# Mutating a minibinder against a Prochlorococcus marinus protein

The target is a signal peptide binding domain-containing protein from Prochlorococcus marinus, possibly just one domain of it.

Target sequence: MANEEISFKDLNHSELDKLKDIYVSRRLKEMSVEDLTTFTKTVIEDQIKGTVGNEEEREAWKEMKEFLNEDFDPIVNGLKKSNTANSEVLKSPEEQELEKRKELLEKRKMESDQKQEDMW

Starting binder: SASFAIIFFYIALLGAILAYIQGKNPDKSLERAEKKMEKLYKNLSPEDREKLQRRYDLGMLIFNIVKEKQ

Computed backbone of the complex, before any changes:
Amino acid sequence: MANEEISFKDLNHSELDKLKDIYVSRRLKEMSVEDLTTFTKTVIEDQIKGTVGNEEEREAWKEMKEFLNEDFDPIVNGLKKSNTANSEVLKSPEEQELEKRKELLEKRKMESDQKQEDMW
Amino acid sequence: SASFAIIFFYIALLGAILAYIQGKNPDKSLERAEKKMEKLYKNLSPEDREKLQRRYDLGMLIFNIVKEKQ
């Protein structure tokens, strides 16, 4: 048996898979709780926001409703009110916020959306 | 589809890990994940069963590591 150099070609697929399992375990054990938290949140975000098409959106809707339970309807109603309160067209606004612009206003107005030549 | 159902199982499992990290009891989230896995396993192809199992094994590995660090 050669005991000097081994390449990836010297392992069969099952042996390589086991080596990869060991690698994954050791990699994860070196991560802090903060790193593991960030990873877990990123995976959840990518999966729930990665829906494509109506079937997946309906299933994501069902999952979110099941998890949020009694909070689901108040949250959804709040999101709808925020969207229907849009009046900008002029928005600007300040927005506002504010403002009239007074605020908001601001007036000015804002006019203010034009970019990029004068400010600081 | 089978891939999307595996995704929601995985989200439920990861939610249990986050609950534990936050000092909450993870048992409700674990029970939810295990019920999803049980329902899926019976109707999945051998290939999709392996994908489901790999996701479960990875999530439990992360969970156990988090437990050791806290």

Every structure and effect on binding described here is a computed prediction, presumably a sensible estimate, and none has been measured.

## I17T/L18N/I62A

In the starting binder, Leu18 lies against the target's Thr37, Thr40 and Lys41, Ile62 meets target Leu28, and Ile17 has no lasting partner. The mutant ranks far worse and cannot be placed reliably on the target. Losing so much hydrophobic surface is a plausible cause, though no single mutation can be blamed.

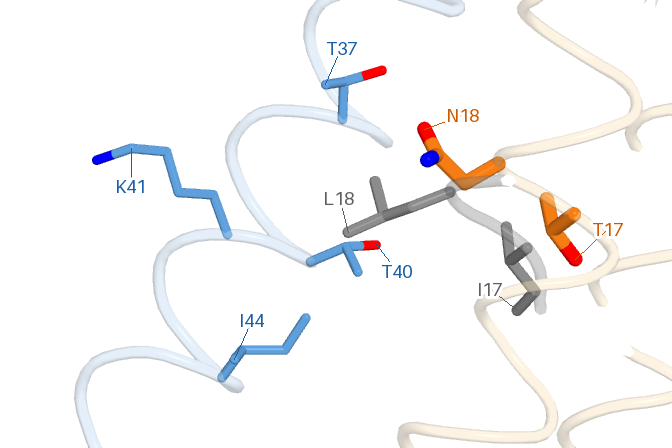
L18N and I17T near target Thr37, Thr40, Lys41 and Ile44, with old side chains gray, new ones orange and target residues blue. The close-ups each come from a single predicted structure, whose polar contacts are dashed; some don't hold up in repeat predictions, and the text doesn't count them.

## K36R/L61I/I65Y

Binder Lys36 forms salt bridges with target Glu63 and Glu66. On the binder's third helix, Leu61 touches the target's Ser25 and Leu28, and Ile65 its Leu28 and Lys29. This combination is predicted to be strongly deleterious, and its binding mode is uncertain. Arginine keeps the charge, so the altered shapes around target Leu28 may be the problem, but the effects cannot be separated.

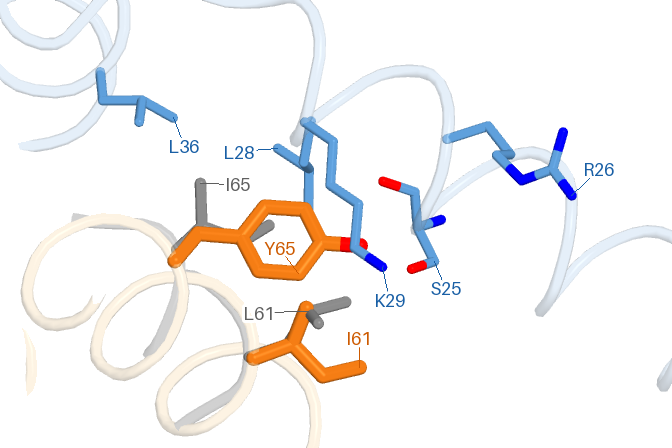
I65Y and L61I, overlaid on the earlier design's pose, near target Ser25, Leu28 and Lys29.

## L18F/Q22P/R54K

Binder Leu18 contacts target Thr37, Thr40 and Lys41, Arg54 pairs with target Asp17, and Gln22 makes no consistent contact. The mutant ranks much worse, again without a dependable placement. Proline lacks the backbone NH used in helical hydrogen bonds and could distort the end of the first helix, although the other mutations may contribute.

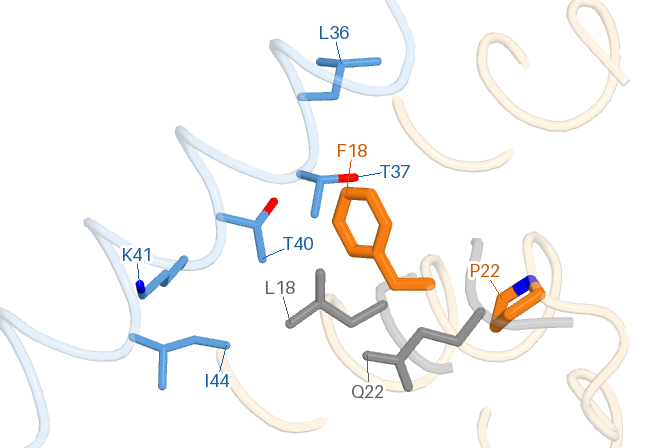
L18F and Q22P near target Thr37, Thr40 and Lys41.

## L58F

Leu58, on the binder's third helix, only grazes target Val24 and Leu28. Phenylalanine ranks better and gives a new lead. Its ring settles against both residues and reaches target Phe39, probably filling hydrophobic space that leucine leaves open. The gain comes despite binder Leu18 losing target Thr40 and binder Ile21 losing target Val33.

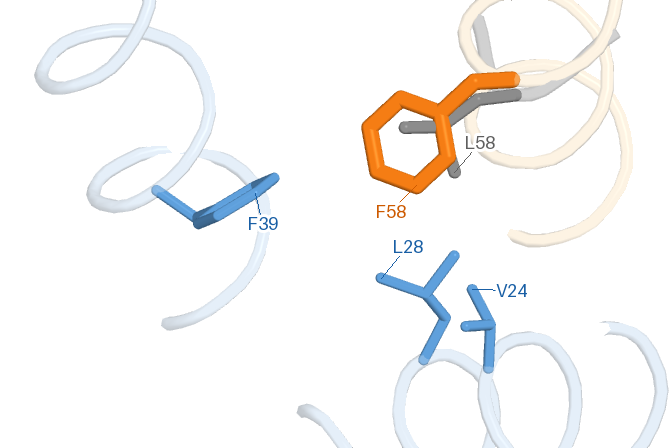
L58F with target Val24, Leu28 and Phe39.

## L14V

Leu14, on the binder's first helix, rests on target Thr40, Val43 and Ile44. Shortening it is predicted to be neutral, and the current lead keeps leucine. Valine reaches the same partners, which suggests that a smaller aliphatic group is enough here.

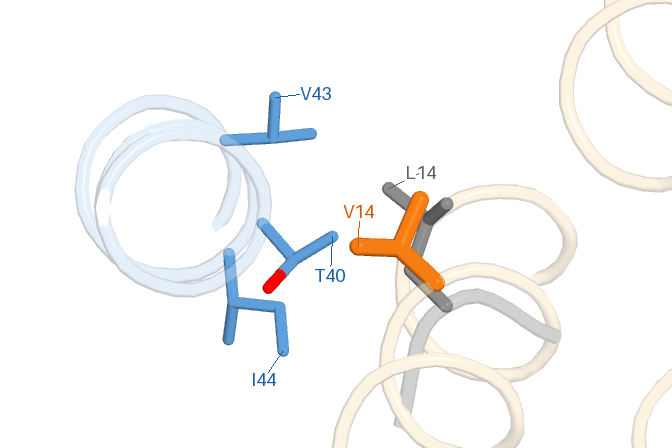
L14V with target Thr40, Val43 and Ile44.

## E68K

Glu68, near the end of the binder's third helix, has no regular partner on the target. The charge reversal ranks worse than the current lead. Lysine finds no partner either, so direct contacts do not explain the result. Repulsion from nearby target Lys29 is one possibility.

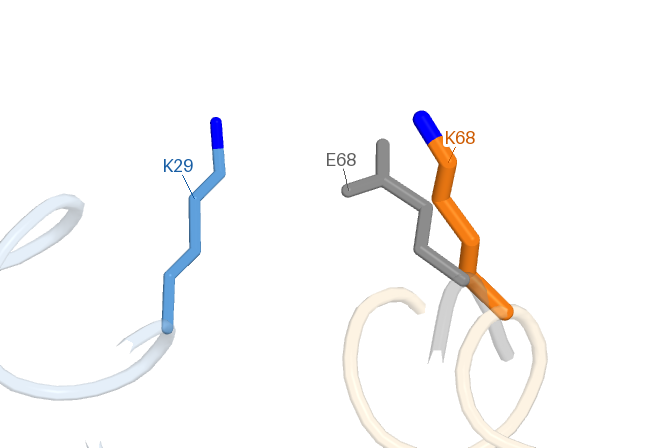
E68K near target Lys29.

## I65M

Binder Ile65 sits against target Leu28 and Lys29. Methionine is predicted to be deleterious. It keeps both contacts and adds target Ser25, but binder Leu61 loses that same serine. The longer, more flexible chain may simply compete with its neighbor for space.

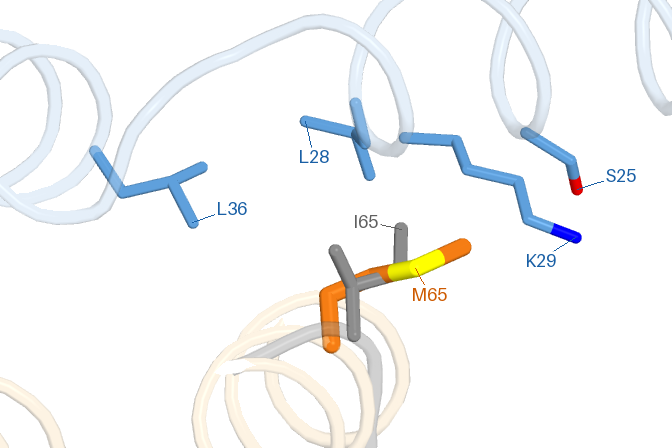
I65M with target Ser25, Leu28 and Lys29.

## I11L

In the current lead, Ile11 on the first helix touches target Gln47 and Ile48. Its isomer leucine ranks worse, even though it retains both and also meets target Ile44. The contacts offer no explanation, but isoleucine's branching close to the backbone may fit this surface more snugly.

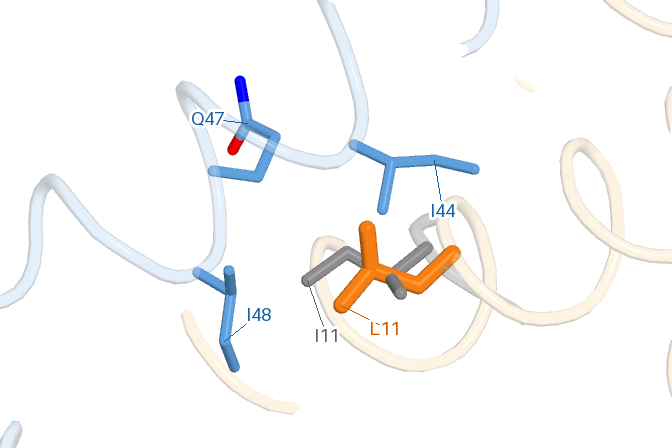
I11L with target Ile44, Gln47 and Ile48.

## S29A

Ser29, on the binder's second helix, does not engage the target. The mutation is predicted to be beneficial and joins L58F in the current lead. Alanine stays off the target too, while binder Phe4 gains target Glu59 and binder Leu18 recovers target Thr40. Alanine favors helices more than serine does, so it may help by steadying the binder's fold.

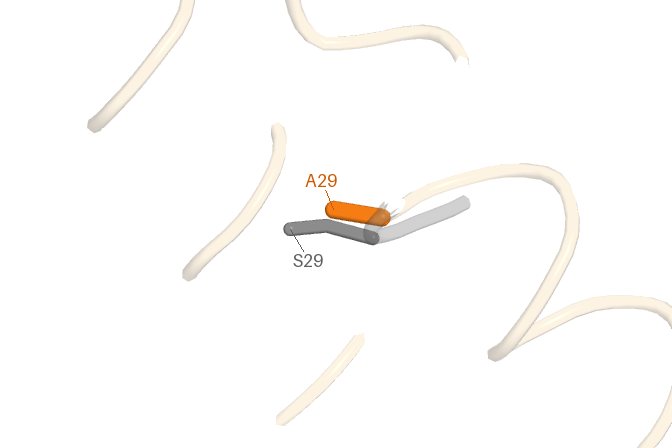
S29A, with no target residue close enough to be shown.

## L61F

Binder Leu61 lies against target Ser25 and Leu28, about a helical turn from the binder's Phe58. With phenylalanine here, the mutant ranks far worse. The new ring makes no sustained contact with the target, possibly because it cannot fit where leucine sits.

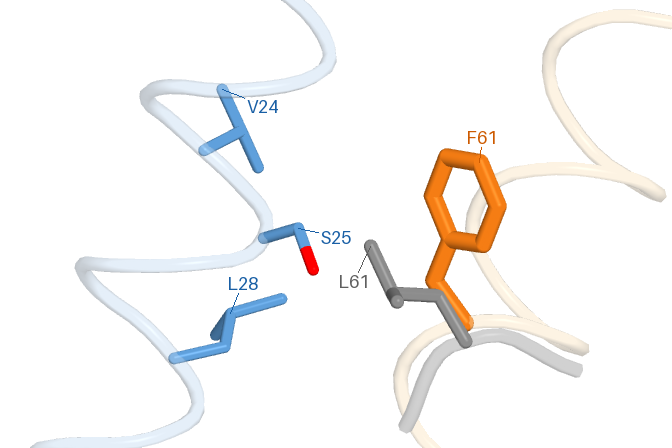
L61F near target Val24, Ser25 and Leu28.

## F8Q

Phe8, on the binder's first helix, covers target Glu59, Ala60 and Glu63. The prediction for glutamine is strongly deleterious. It hydrogen-bonds to the backbone of Glu59 and still touches Glu63, but loses Ala60, and binder Tyr10 loses target Gln47. The new hydrogen bond may not repay the cost of pulling a polar amide out of water.

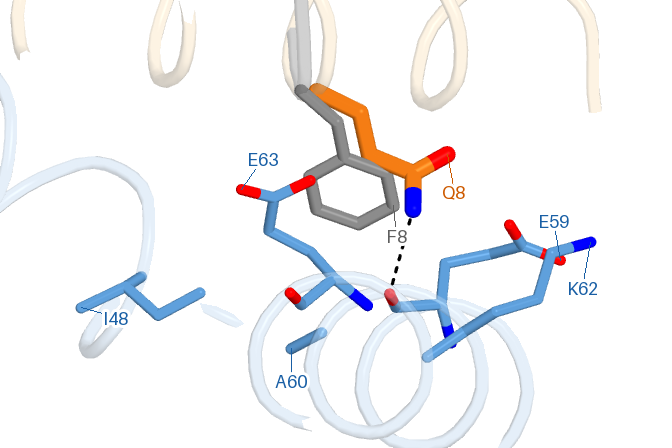
F8Q with target Glu59, Ala60 and Glu63.

## I21F

Ile21, late in the binder's first helix, meets target Val33 and Thr37. Phenylalanine ranks worse than the current lead. It keeps only Thr37, and contacts shift elsewhere, with binder Phe4 losing target Glu59. The larger ring may nudge the helix out of position.

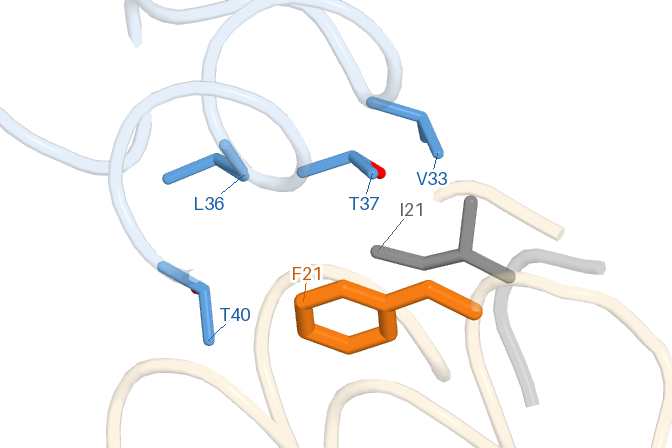
I21F near target Val33 and Thr37.

## Y10L

Binder Tyr10 leans on target Val43 and Gln47. Replacing it is predicted to be highly deleterious. Leucine holds neither partner, so the aromatic ring's reach and broad face probably matter more than hydrophobicity alone.

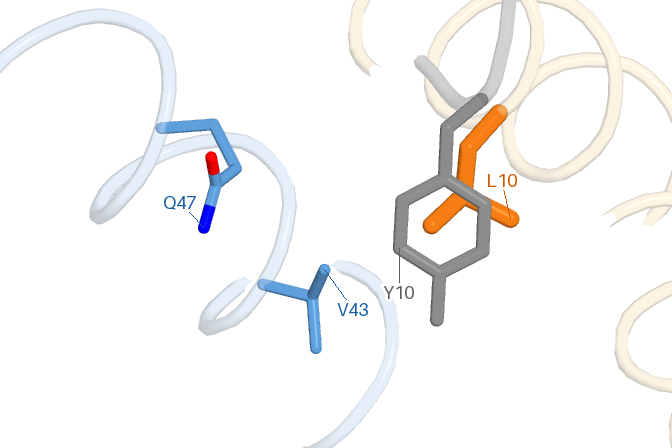
Y10L near target Val43 and Gln47.

## L14W

Binder Leu14 still rests on target Thr40, Val43 and Ile44. The tryptophan mutant ranks far worse. It keeps these partners and adds target Phe39, but binder Leu18 loses target Thr37. Since valine is tolerated, the likely problem is size: the indole may disturb how the helix is seated.

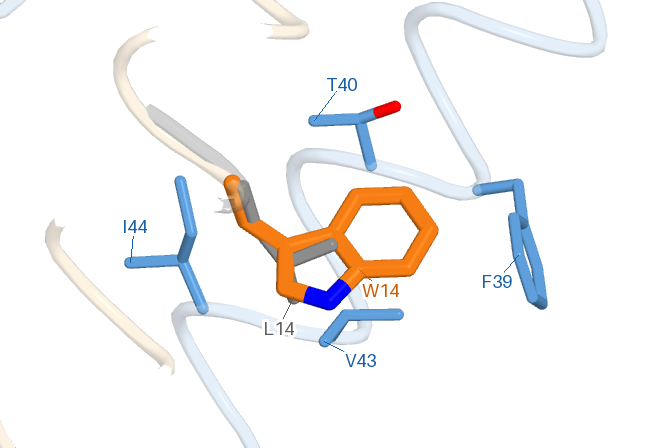
L14W, with the old binder overlaid on the new pose, beside target Phe39, Thr40, Val43 and Ile44.

## K69Y

Lys69, at the end of the binder's third helix, hydrogen-bonds to the backbone of target Lys29 and Met31 and lies along target Val33 and Leu36. Tyrosine is predicted to be deleterious. The hydrogen bonds and the Val33 contact survive, but its contact with Leu36 does not. Lysine's flexible stem and charged tip probably suit this end of a target helix better than a rigid ring does.

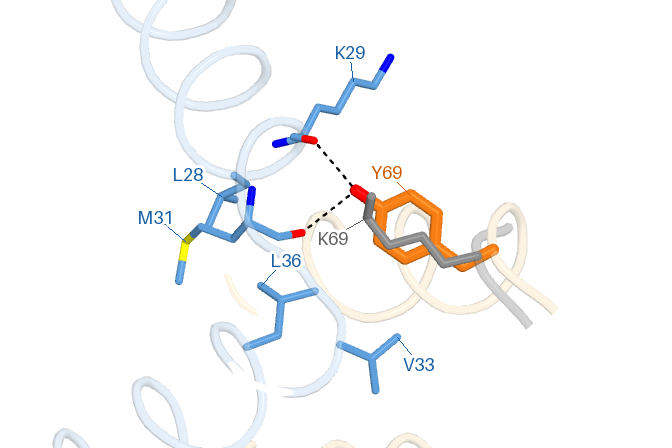
K69Y with target Lys29, Met31, Val33 and Leu36.

## F8G/L61K/I65T

In the current lead, Phe8 covers target Glu59, Ala60 and Glu63, Leu61 touches target Ser25 and Leu28, and Ile65 touches target Leu28 and Lys29. The triple mutant ranks better, and all three mutations are carried forward.

Binder Lys61 lies along target Val24 and Asp21, forming a salt bridge with the latter, while binder Thr65 retains target Leu28. Binder Gly8 only brushes target Glu63, but binder Ile7 and Ile11 gain target Glu56 and Glu63, respectively. Binder Phe4 and Leu18 lose target Glu59 and Thr40, respectively.

The salt bridge may help, and glycine may let the first helix resettle without burying a polar side chain, as glutamine might. None of these mutations is tested alone, so the credit belongs to the combination.

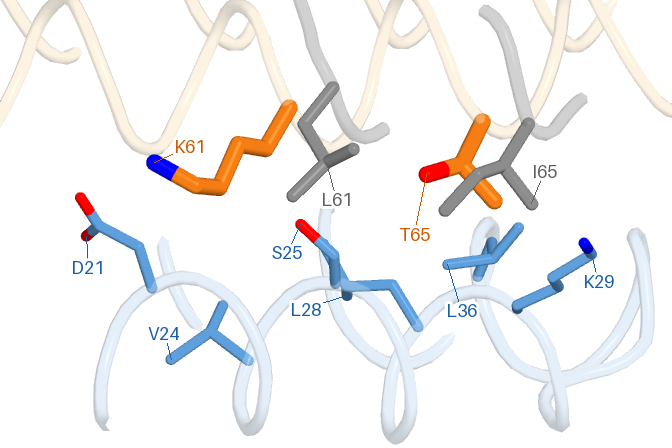
L61K and I65T with target Asp21, Val24, Ser25, Leu28 and Lys29.

## I17V

Ile17, on the binder's first helix, has no persistent contact with the target. Valine ranks about the same and is not adopted. It also stays clear of the target, so trimming a methyl group here seems to matter little.

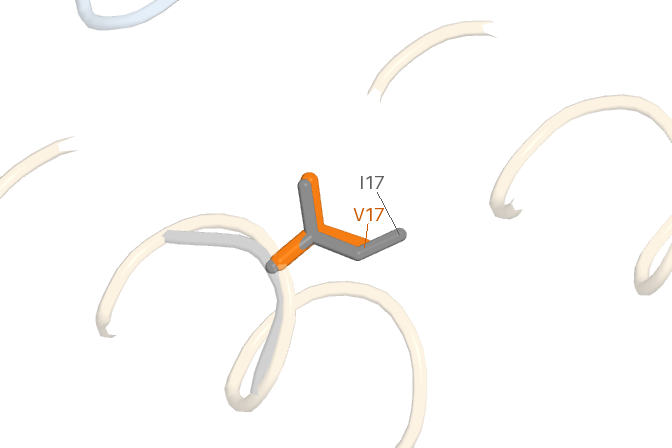
I17V, with no target residue near enough to be drawn.

## The final design

The best design combines F8G/S29A/L58F/L61K/I65T. It ranks far better than the starting binder, and its interface is predicted with confidence.

Final binder: SASFAIIGFYIALLGAILAYIQGKNPDKALERAEKKMEKLYKNLSPEDREKLQRRYDFGMKIFNTVKEKQ

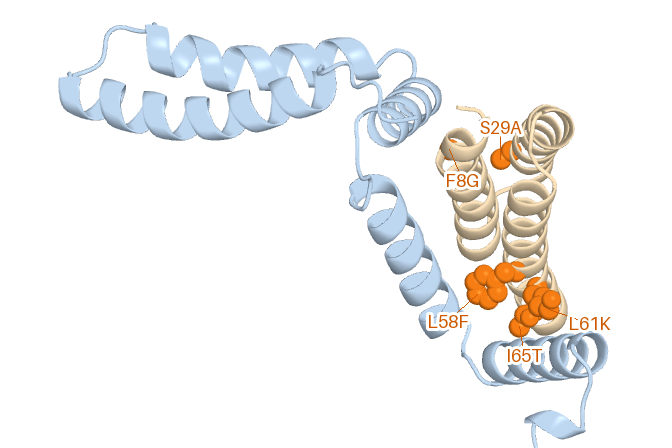
The final complex, with the target pale blue, the binder pale orange and side chains that differ from the start as orange spheres.

## What the predictions favor against this target

The binder's first and third helices carry most of the modelled interface. On the first, the predictions favor tyrosine at 10 against target Val43 and Gln47, isoleucine at 11 against target Gln47 and Ile48, a modest aliphatic residue at 14 against target Thr40, Val43 and Ile44, and isoleucine at 21 by target Thr37.

On the third helix, they favor phenylalanine at 58 against target Val24 and Phe39, beside binder Ile62 on target Leu28 and Phe39. Lysine suits position 69, where it reaches the target's backbone, and lysines at 36 and 61 pair with target Glu66 and Asp21. The support for binder Lys61 applies only together with Gly8 and Thr65. Away from the interface, alanine is preferred to serine at binder position 29.

The predictions discourage large rings at binder positions 14, 21, 61 and 69, leucine at 10 or 11, glutamine at 8, methionine at 65 and lysine at 68. Extra bulk appears to pay only where there is room for it, and an added contact does not by itself mean better predicted binding.